The target is a PadR N-terminal domain-containing transcription regulator from unclassified Acidobacteriota.

Target sequence: MALETWQEQLRRGTLELAVLLAIAPGRRYGLEIIRRLEFTDLVLSEGVIYPILARLSRDGLLRAEWVSDEGPHPRKYYAVTARGRQRLAQMSREFRTFTRTIDRLIDEAAIGDQP

Starting minibinder sequence: METMLEILRKAEALVADGSASREEKLREVRRLKRALYEIRRAAEREPSGYTYSFLDSGDADDPWTEEEFLDAYYGLLFALKDFEEALEAQ

The two are predicted to dock like this:
């Protein structure tokens, strides 16, 4: 097994949070989610995003609905459920606490000693 | 060959069918997965934006892009897989 880069490890650990955040403002279909996250250094492919959407739906954090009234092409939209919003809030708090702790350690080691 | 929309409608009906047995539902979901794979294989043989099967019965002025086809394809594929797994766990 090839060693995973540090950046890949960070992406893998935060991807579910990023997906939930991308959907939280309003329902989106998979291509919209991919495009929204494209502008963040989180590289997504169909092989990565759709399994995550399926798992989040299976866990009750997303609900999915097929919509066909926006043209000839039915699209599967995902929306964050009430349970998903609770999970998202928890993940966001945990992430903020984690990053604040790491930032403090960086500062203490004089690696990020800048104002 | 079934269209992706026909597969979607049959899958929705199957999930809602309170009278079909577990074995009947498993047989049909597996058939629907095979039909969906056949659509993907056909699309791979003719890789233009106008050859994706959904559009052969519709308006040629509004064809699916490959990205739109894959978005719908994966959405349906994973729904069928999840339903099959749920049936197998019973």
């Amino acid at each position: 097994m090839a060693l995973e880069t540090w950046q890949e490890q960070l992406r893998r650990g935060t991807l579910e949070l990023a997906v939930l955040l991308a959907i939280a403002p309003g329902r989106r279909y998979g291509l919209e989610i991919i495009r929204r996250l494209e502008f963040t250094d989180l590289v997504l492919s169909e092989g990565v995003i759709y399994p995550i959407l399926a798992r989040l739906s299976r866990d009750g954090l997303l609900r999915a609905e097929w919509v066909s009234d926006e043209g000839p092409h039915p699209r599967k939209y995902y929306a964050v459920t009430a349970r998903g919003r609770q999970r998202l809030a928890q993940m966001s708090r945990e992430f903020r606490t984690f990053t604040r702790t790491i930032d403090r350690l960086i500062d203490e080691a004089a690696i990020g000693d800048q104002p | 060959m079934e269209t992706m929309l026909e597969i979607l409608r049959k899958a929705e009906a199957l999930v809602a069918d309170g009278s079909a047995s577990r074995e009947e539902k498993l047989r049909e979901v597996r058939r629907l997965k095979r039909a969906l794979y056949e659509i993907r294989r056909a699309a791979e043989r003719e890789p233009s934006g106008y050859t994706y099967s959904f559009l052969d019965s519709g308006d040629a002025d509004d064809p699916w892009t490959e990205e739109e086809f894959l978005d719908a394809y994966y959405g349906l594929l994973f729904a069928l897989k999840d339903f099959e797994e749920a049936l197998e766990a019973q």

Every structure and binding outcome here is a computed prediction, and none was measured.

## Mutant 1

Incorporating p.Gly75Asp and p.Phe78Glu is predicted to reduce affinity relative to the starting design, our first reference. Both positions lie on binder helix 3, where the Gly75 backbone hydrogen-bonds to target Lys76 and Phe78 rests against target Tyr50, Pro51 and Ala54.

The mutant cannot be placed reliably on the target, so its new contacts are unknown. A carboxylate is probably a poor substitute for a ring on that largely nonpolar patch, and another may be costly to bury where only glycine sat. The reference stays.

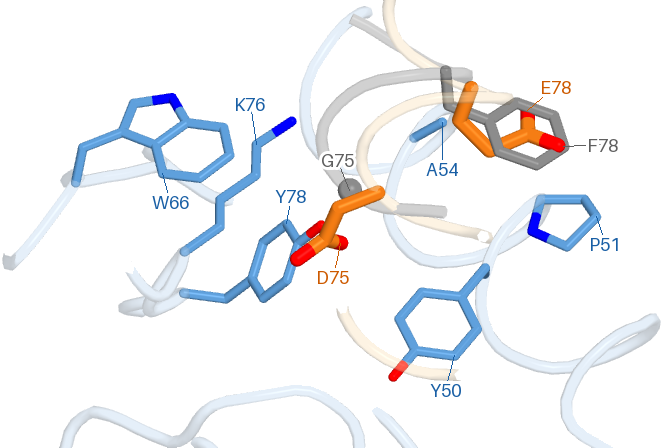
Binder substitutions p.Gly75Asp and p.Phe78Glu, with old side chains in gray, new ones in orange, and target residues including Tyr50, Pro51 and Lys76 in blue. Only one of the repeated predictions is pictured each time, with dashes for its possible hydrogen bonds; the text goes by what most predictions agree on, which may be fewer bonds.

## Mutant 2

It would seem that p.Asp62Ile with p.Asp71Tyr leaves predicted affinity far lower. In the reference, binder loop residue Asp62 touches target Pro72 and makes a backbone hydrogen bond to target His73. Binder Asp71, on helix 3, hydrogen-bonds to target Tyr50 and the backbone of target Gly30 and Leu31.

No dependable complex emerges. A compact carboxylate suits such a cluster of polar groups, and a bulky tyrosine probably cannot reproduce its geometry, though the loop substitution may also contribute. Neither is kept.

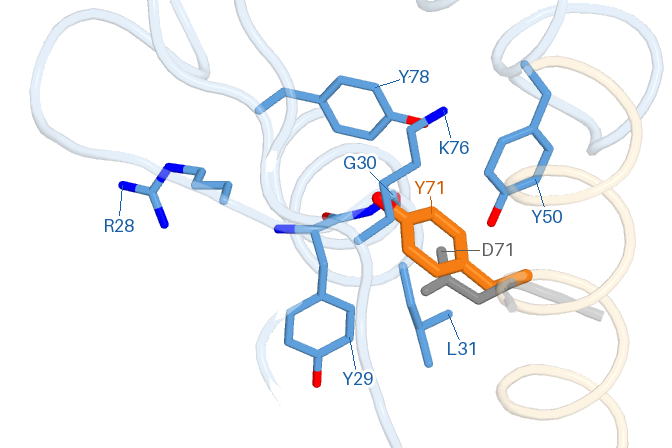
Binder p.Asp71Tyr, overlaid on the reference pose near target Gly30, Leu31 and Tyr50.

## Mutant 3

In comparison to the reference, the binder carrying p.Tyr74Met and p.Gly75Leu shows a large loss of predicted affinity. Binder Tyr74 normally lies against target Glu46 and Tyr50, while the neighbouring glycine lets helix 3 approach target Lys76. The mutant has no trustworthy binding mode. I suspect leucine needs more room than position 75 offers, but that cannot be separated from losing the ring at 74. Both are dropped.

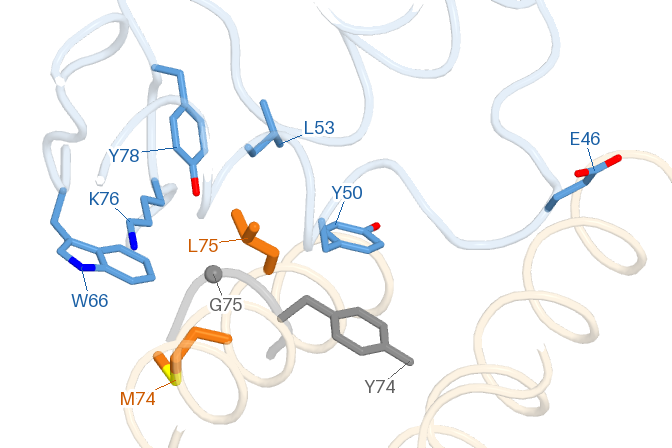
Binder p.Gly75Leu and p.Tyr74Met, with target Glu46, Tyr50, Trp66 and Lys76.

## Mutant 4

My guess, going by the prediction, is that p.Leu8Tyr with p.Asp82Gln greatly weakens binding. Leu8, on binder helix 1, sits against target Trp66, and Asp82, on binder helix 3, forms a salt bridge with target Arg58. Tyrosine may fit the leucine's space poorly, and glutamine gives up the charge pairing. With the mutant's placement uncertain, neither explanation can be checked against new contacts. The reference is unchanged.

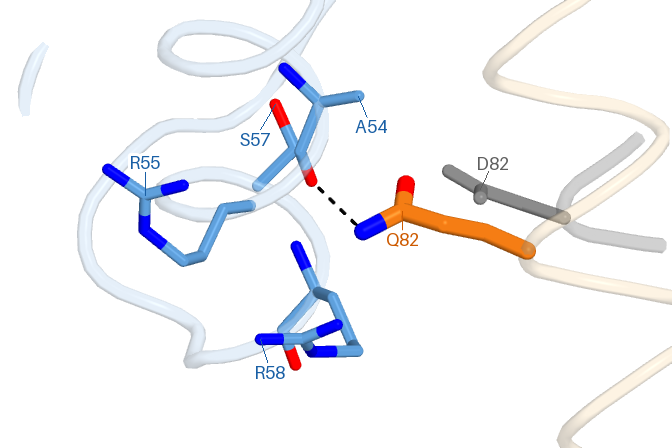
Binder p.Asp82Gln beside target Ala54, Arg55, Ser57 and Arg58.

## Mutant 5

With the reference as the baseline, p.Ala72Met plus p.Leu76His sharply lowers computed affinity. On binder helix 3, Ala72 only grazes target Trp66 and Pro74, whereas Leu76 makes a nonpolar contact with that tryptophan. The model finds no convincing arrangement for the mutant. Methionine could crowd this area, and polar histidine could be a poorer partner for the indole ring than leucine. Neither carries forward.

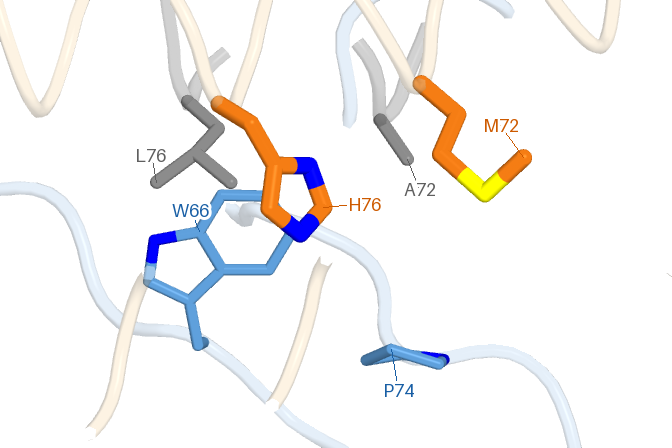
Binder p.Ala72Met and p.Leu76His, superimposed on the reference pose by target Trp66 and Pro74.

## Mutant 6

For p.Asp71Glu with p.Asp82Ser, the model expects binding to fall steeply. Glutamate keeps the charge at binder position 71 but adds a methylene, which may push the carboxylate out of register with target Gly30, Leu31 and Tyr50. Serine at binder position 82 cannot form the salt bridge to target Arg58. The complex is too uncertain to show which matters more, and the pair is rejected.

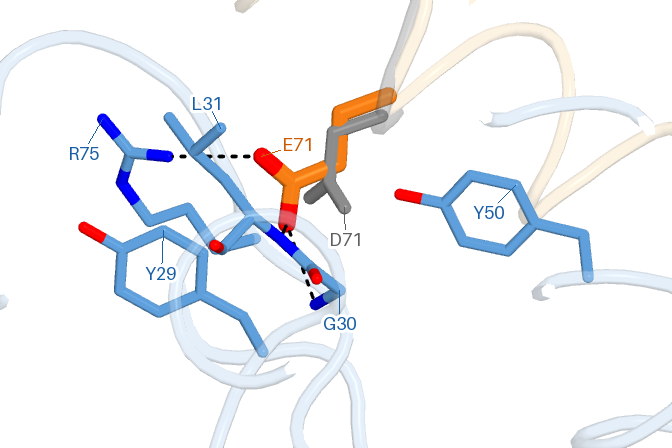
Binder p.Asp71Glu among target Tyr29, Gly30, Leu31 and Tyr50.

## Mutant 7

Incorporating p.Leu70Ile and p.Phe78Tyr is predicted to boost affinity. On binder helix 3, Leu70 hardly reaches target Glu46, but Ile70 settles against it. Binder Tyr78 keeps the phenylalanine's contacts with target Tyr50, Pro51 and Ala54, and binder Leu8 picks up target Pro74.

The gain plausibly comes from closer packing with the aromatic ring preserved, since no hydrogen bond to the target appears for the new hydroxyl. Neither substitution can take sole credit, and this mutant becomes the reference.

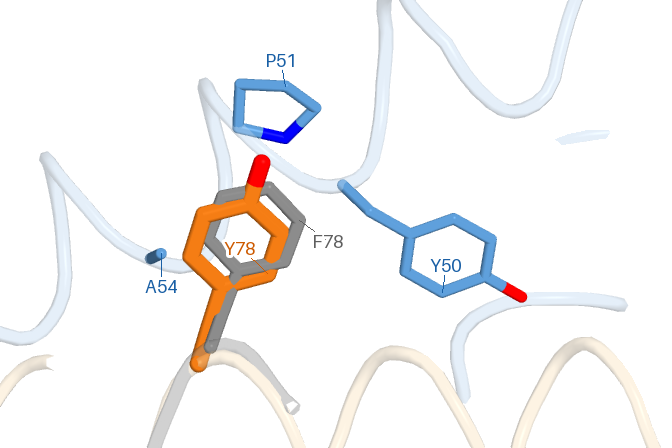
Binder p.Phe78Tyr with target Tyr50, Pro51 and Ala54.

## Mutant 8

It would seem that p.Leu5Lys with p.Asp82Ser leaves modelled affinity higher. On binder helix 1, Leu5 merely brushes target Pro74, while Lys5 lies against it and hydrogen-bonds to the backbone of target Pro72. Lysine seems well suited to this loop, offering a hydrocarbon stem for proline and an amine for a carbonyl.

Binder Ser82 gives up the salt bridge and nearly all contact with target Arg58. Elsewhere, binder Pro63 gains a backbone hydrogen bond to target His73, binder Asp71 shifts its packing from target Tyr50 to Tyr29, and binder Tyr78 loses target Ala54. Both substitutions enter the reference. The salt bridge looks dispensable, which points to p.Asp71Glu as the likelier problem in mutant 6.

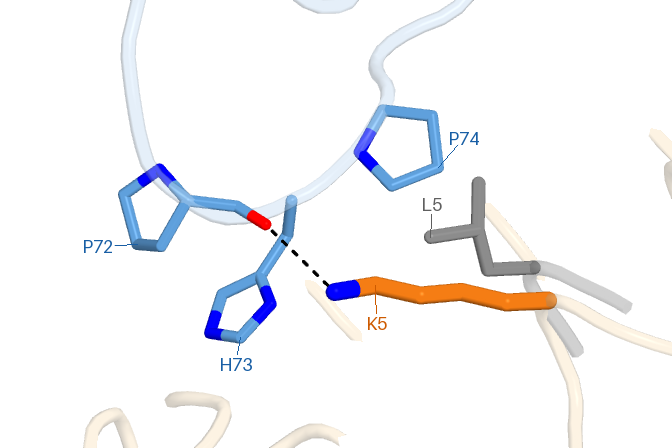
Binder p.Leu5Lys alongside target Pro72, His73 and Pro74.

## Mutant 9

Compared with the reference, the binder carrying p.Tyr74Leu and p.Gly75Ser shows a gain in predicted affinity. Binder Leu74 retains the contacts with target Glu46 and Tyr50, so a ring seems unnecessary there. Binder Ser75 trades glycine's backbone hydrogen bond to target Lys76 for packing against target Trp66 and Lys76, suggesting there is room for a small neutral side chain.

Farther away, binder Lys5 adds hydrogen bonds to the backbone of target Ser68 and Gly71 and packs against target Pro72. Binder Pro63, Ile70 and Ala72 lose contacts with target His73, Glu46 and Trp66, respectively. The benefit may therefore reflect a general resettling of the interface. This is the new reference.

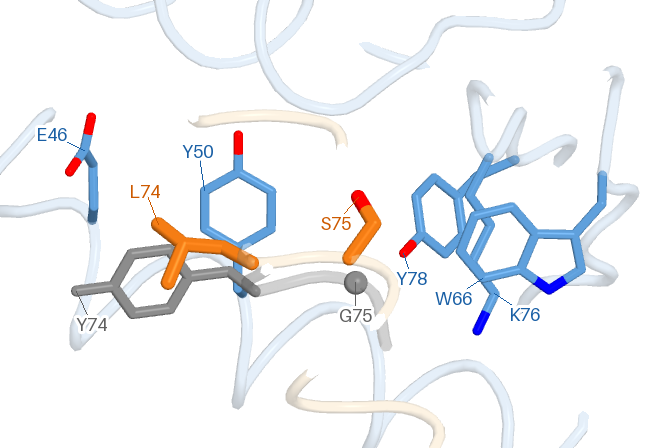
Binder p.Gly75Ser and p.Tyr74Leu near target Glu46, Tyr50, Trp66 and Lys76.

## Mutant 10

My reading of the prediction is that p.Leu8Tyr with p.Glu68Met weakens binding a great deal. Glu68, on binder helix 3, forms a salt bridge with target Arg75, hydrogen-bonds to target Tyr29, and lies against that tyrosine and target Leu31. Met68 exchanges all this for a contact with target His73. Binder Tyr8 keeps target Trp66 but loses target Pro74.

Binder Lys5 also loses its hold on target Ser68, Gly71 and Pro72, and a new hydrogen bond from binder Ser82 to target Arg58 apparently cannot compensate. The missing polar contacts are a plausible cause, although p.Leu8Tyr also features in the large predicted loss of mutant 4. The reference stands.

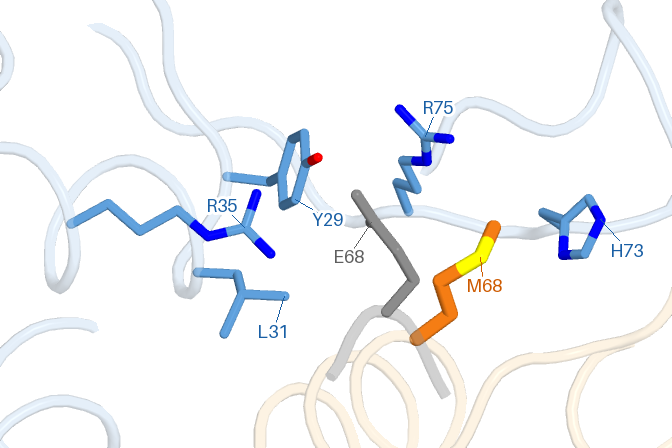
Binder p.Glu68Met with target Tyr29, Leu31, His73 and Arg75.

## Mutant 11

Taking the reference as the baseline, p.Asp71Ile plus p.Leu76Ile lowers predicted affinity severely. An isoleucine side chain at binder position 71 cannot hydrogen-bond to target Tyr50 or the backbone of target Gly30 and Leu31. At binder position 76 it stays hydrophobic, but branching nearer the backbone may alter the fit against target Trp66. No reliable complex is available to inspect, though I suspect position 71 more. Both are discarded.

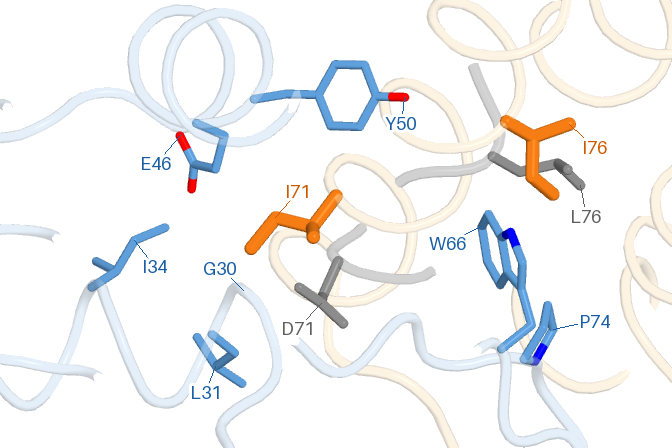
Binder p.Asp71Ile and p.Leu76Ile amid target Gly30, Leu31, Tyr50 and Trp66.

## Mutant 12

For p.Phe69His with p.Ser75Leu, the model expects binding to fall a long way. On binder helix 3, Phe69 has only a glancing contact with target His73, while Ser75 nestles against target Trp66 and Lys76. The mutant's position on the target is unresolved. As in mutant 3, leucine at 75 may be too bulky, although a histidine at 69 could also disturb the binder's own packing. Neither is retained.

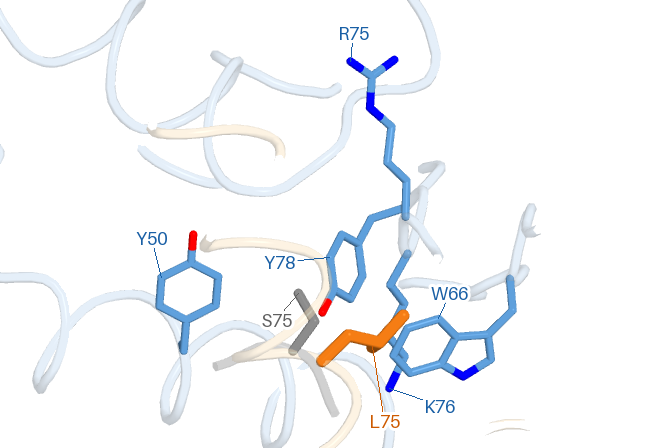
Binder p.Ser75Leu, placed on the reference pose near target Tyr50, Trp66 and Lys76.

## Mutant 13

Incorporating p.Met4Leu and p.Ser75Asp is expected to reduce affinity greatly. On binder helix 1, Met4 contacts target His73, whereas Leu4 only skims target Pro74. Binder Asp75 keeps target Trp66 and Lys76, adds target Tyr50, and both touches and hydrogen-bonds to the target's own Tyr78. Binder Pro63 regains its backbone hydrogen bond to target His73, but binder Lys5 loses its contacts with target Ser68, Gly71 and Pro72.

Extra contacts at one position need not improve a design. Burying a charge at 75 may cost more than it returns, consistent with mutant 1, and the looser hold on the target loop may add to that. The reference stays.

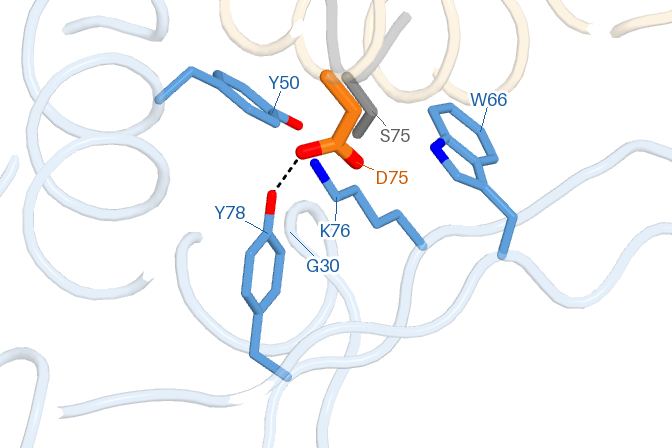
Binder p.Ser75Asp with target Tyr50, Trp66, Lys76 and Tyr78.

## Mutant 14

It would seem that p.Glu12Gln with p.Asp59Ser leaves computed affinity higher. Position 12, on binder helix 1, is only marginally in contact with target Trp66 before and after, and binder loop position 59 has no consistent target contact in either form. Binder Ser75 even loses its packing against target Lys76. The contacts do not explain this gain, though removing two negative charges might have a longer-range effect. Both substitutions join the reference.

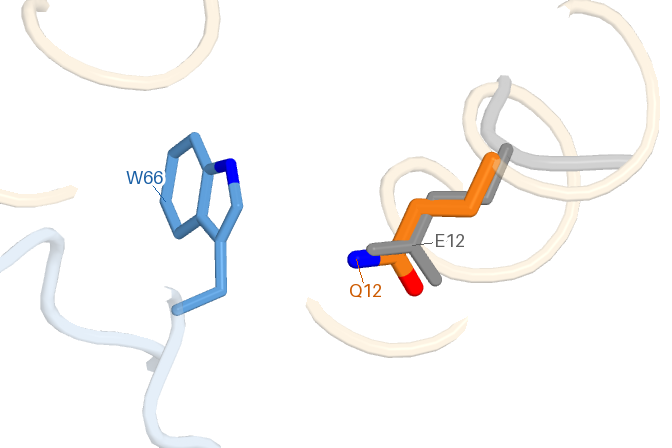
Binder p.Glu12Gln and target Trp66.

## Mutant 15

In comparison to the reference, the binder carrying p.Glu67Gln and p.Asp71Tyr shows a major loss of predicted affinity. Glu67, on binder helix 3, lies against target Leu31 and forms a salt bridge with target Arg35, which neutral glutamine cannot preserve. Tyrosine at binder position 71 probably again disrupts the hydrogen bonds to target Tyr50 and the Leu31 backbone. No credible complex results, and the pairing leaves the value of the salt bridge unclear. Neither substitution is kept.

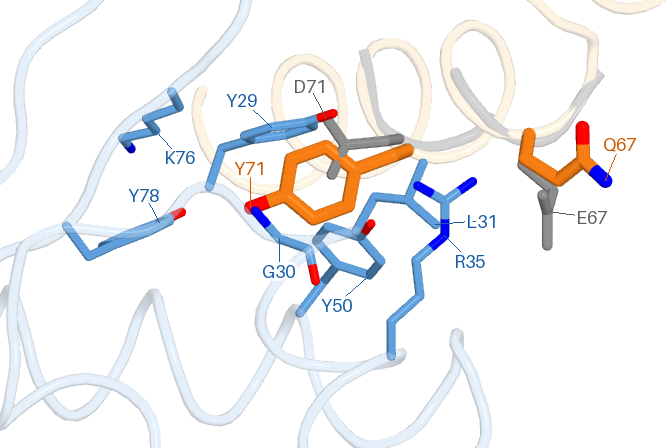
Binder p.Asp71Tyr and p.Glu67Gln, overlaid on the reference pose with target Leu31, Arg35 and Tyr50.

## Mutant 16

My guess from the model is that p.Trp64Ile with p.Asp71Val weakens binding drastically. Binder loop residue Trp64 spreads across target Gly71, Pro72 and His73, a surface that the smaller isoleucine is unlikely to cover. Valine at binder position 71 is close to aspartate in size but has no side-chain acceptors. Either could explain why the mutant finds no well-defined place on the target, and the reference is retained.

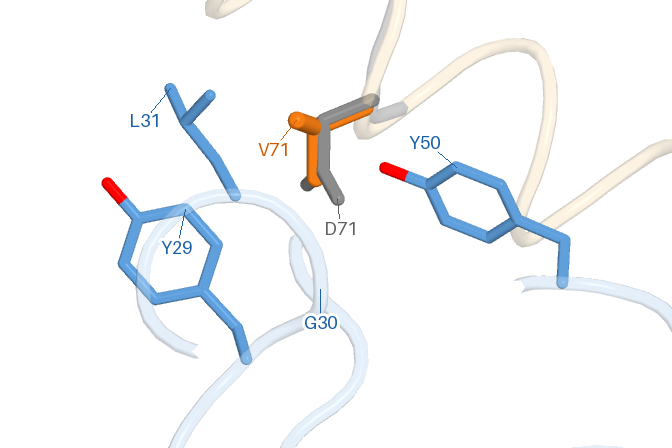
Binder p.Asp71Val, superimposed on the reference pose by target Tyr29, Gly30, Leu31 and Tyr50.

## Mutant 17

With the reference as the baseline, p.Asp71Thr plus p.Tyr78Gln lowers predicted affinity by a wide margin. Threonine at binder position 71 can hydrogen-bond, but its short, neutral side chain probably cannot bridge target Tyr50 and the Leu31 backbone as aspartate does. Glutamine at binder position 78 removes the ring that rests on target Tyr50 and Pro51. The new contacts cannot be assigned with confidence, and both substitutions are dropped.

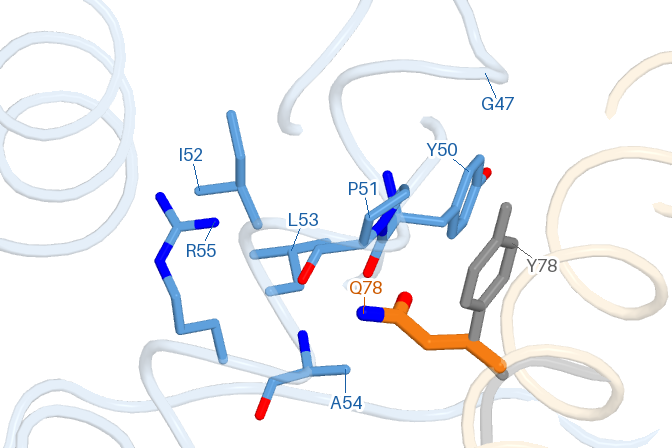
Binder p.Tyr78Gln, placed on the reference pose beside target Tyr50, Pro51 and Ala54.

## The resulting design

The best design overall is mutant 14, which has a confidently modelled interface and is predicted to bind far better than the start. It carries p.Leu5Lys, p.Glu12Gln, p.Asp59Ser, p.Leu70Ile, p.Tyr74Leu, p.Gly75Ser, p.Phe78Tyr and p.Asp82Ser.

Final sequence: METMKEILRKAQALVADGSASREEKLREVRRLKRALYEIRRAAEREPSGYTYSFLDSGSADDPWTEEEFIDAYLSLLYALKSFEEALEAQ

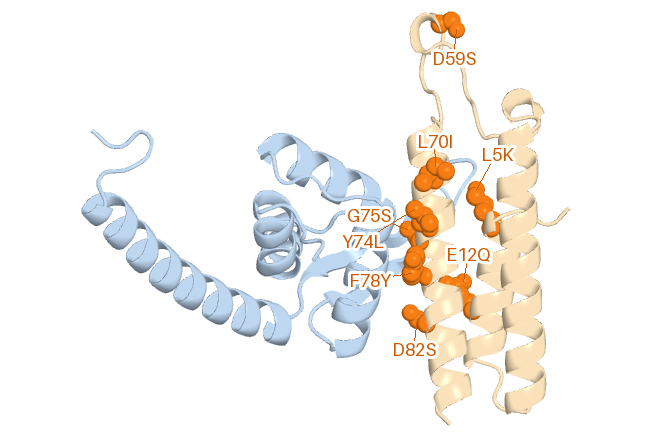
The whole final complex, with the target in pale blue, the binder in pale orange, and side chains that differ from the start as orange spheres.

## What this target wants

Substitutions always come in pairs here, so preferences at single positions are inferences. The predictions most consistently favor aspartate at binder position 71, hydrogen-bonded to target Tyr50 and the backbone around target Leu31. They also support keeping binder Glu67 and Glu68 opposite target Arg35 and Arg75. Further along binder helix 3, they favor leucine at 74 against target Glu46 and Tyr50, a small neutral residue at 75 and leucine at 76 against target Trp66, and an aromatic ring at 78 over target Tyr50 and Pro51.

For the target stretch from Trp66 to Pro74, the favored binder combines Lys5, which hydrogen-bonds to the loop backbone, with nonpolar surface from Met4, Leu8 and Trp64. The salt bridge to target Arg58 appears optional.

On the binder, the predictions argue against replacing Asp71, even with glutamate, and against leucine or aspartate at 75, tyrosine at 8, and a polar, nonaromatic side chain at 78.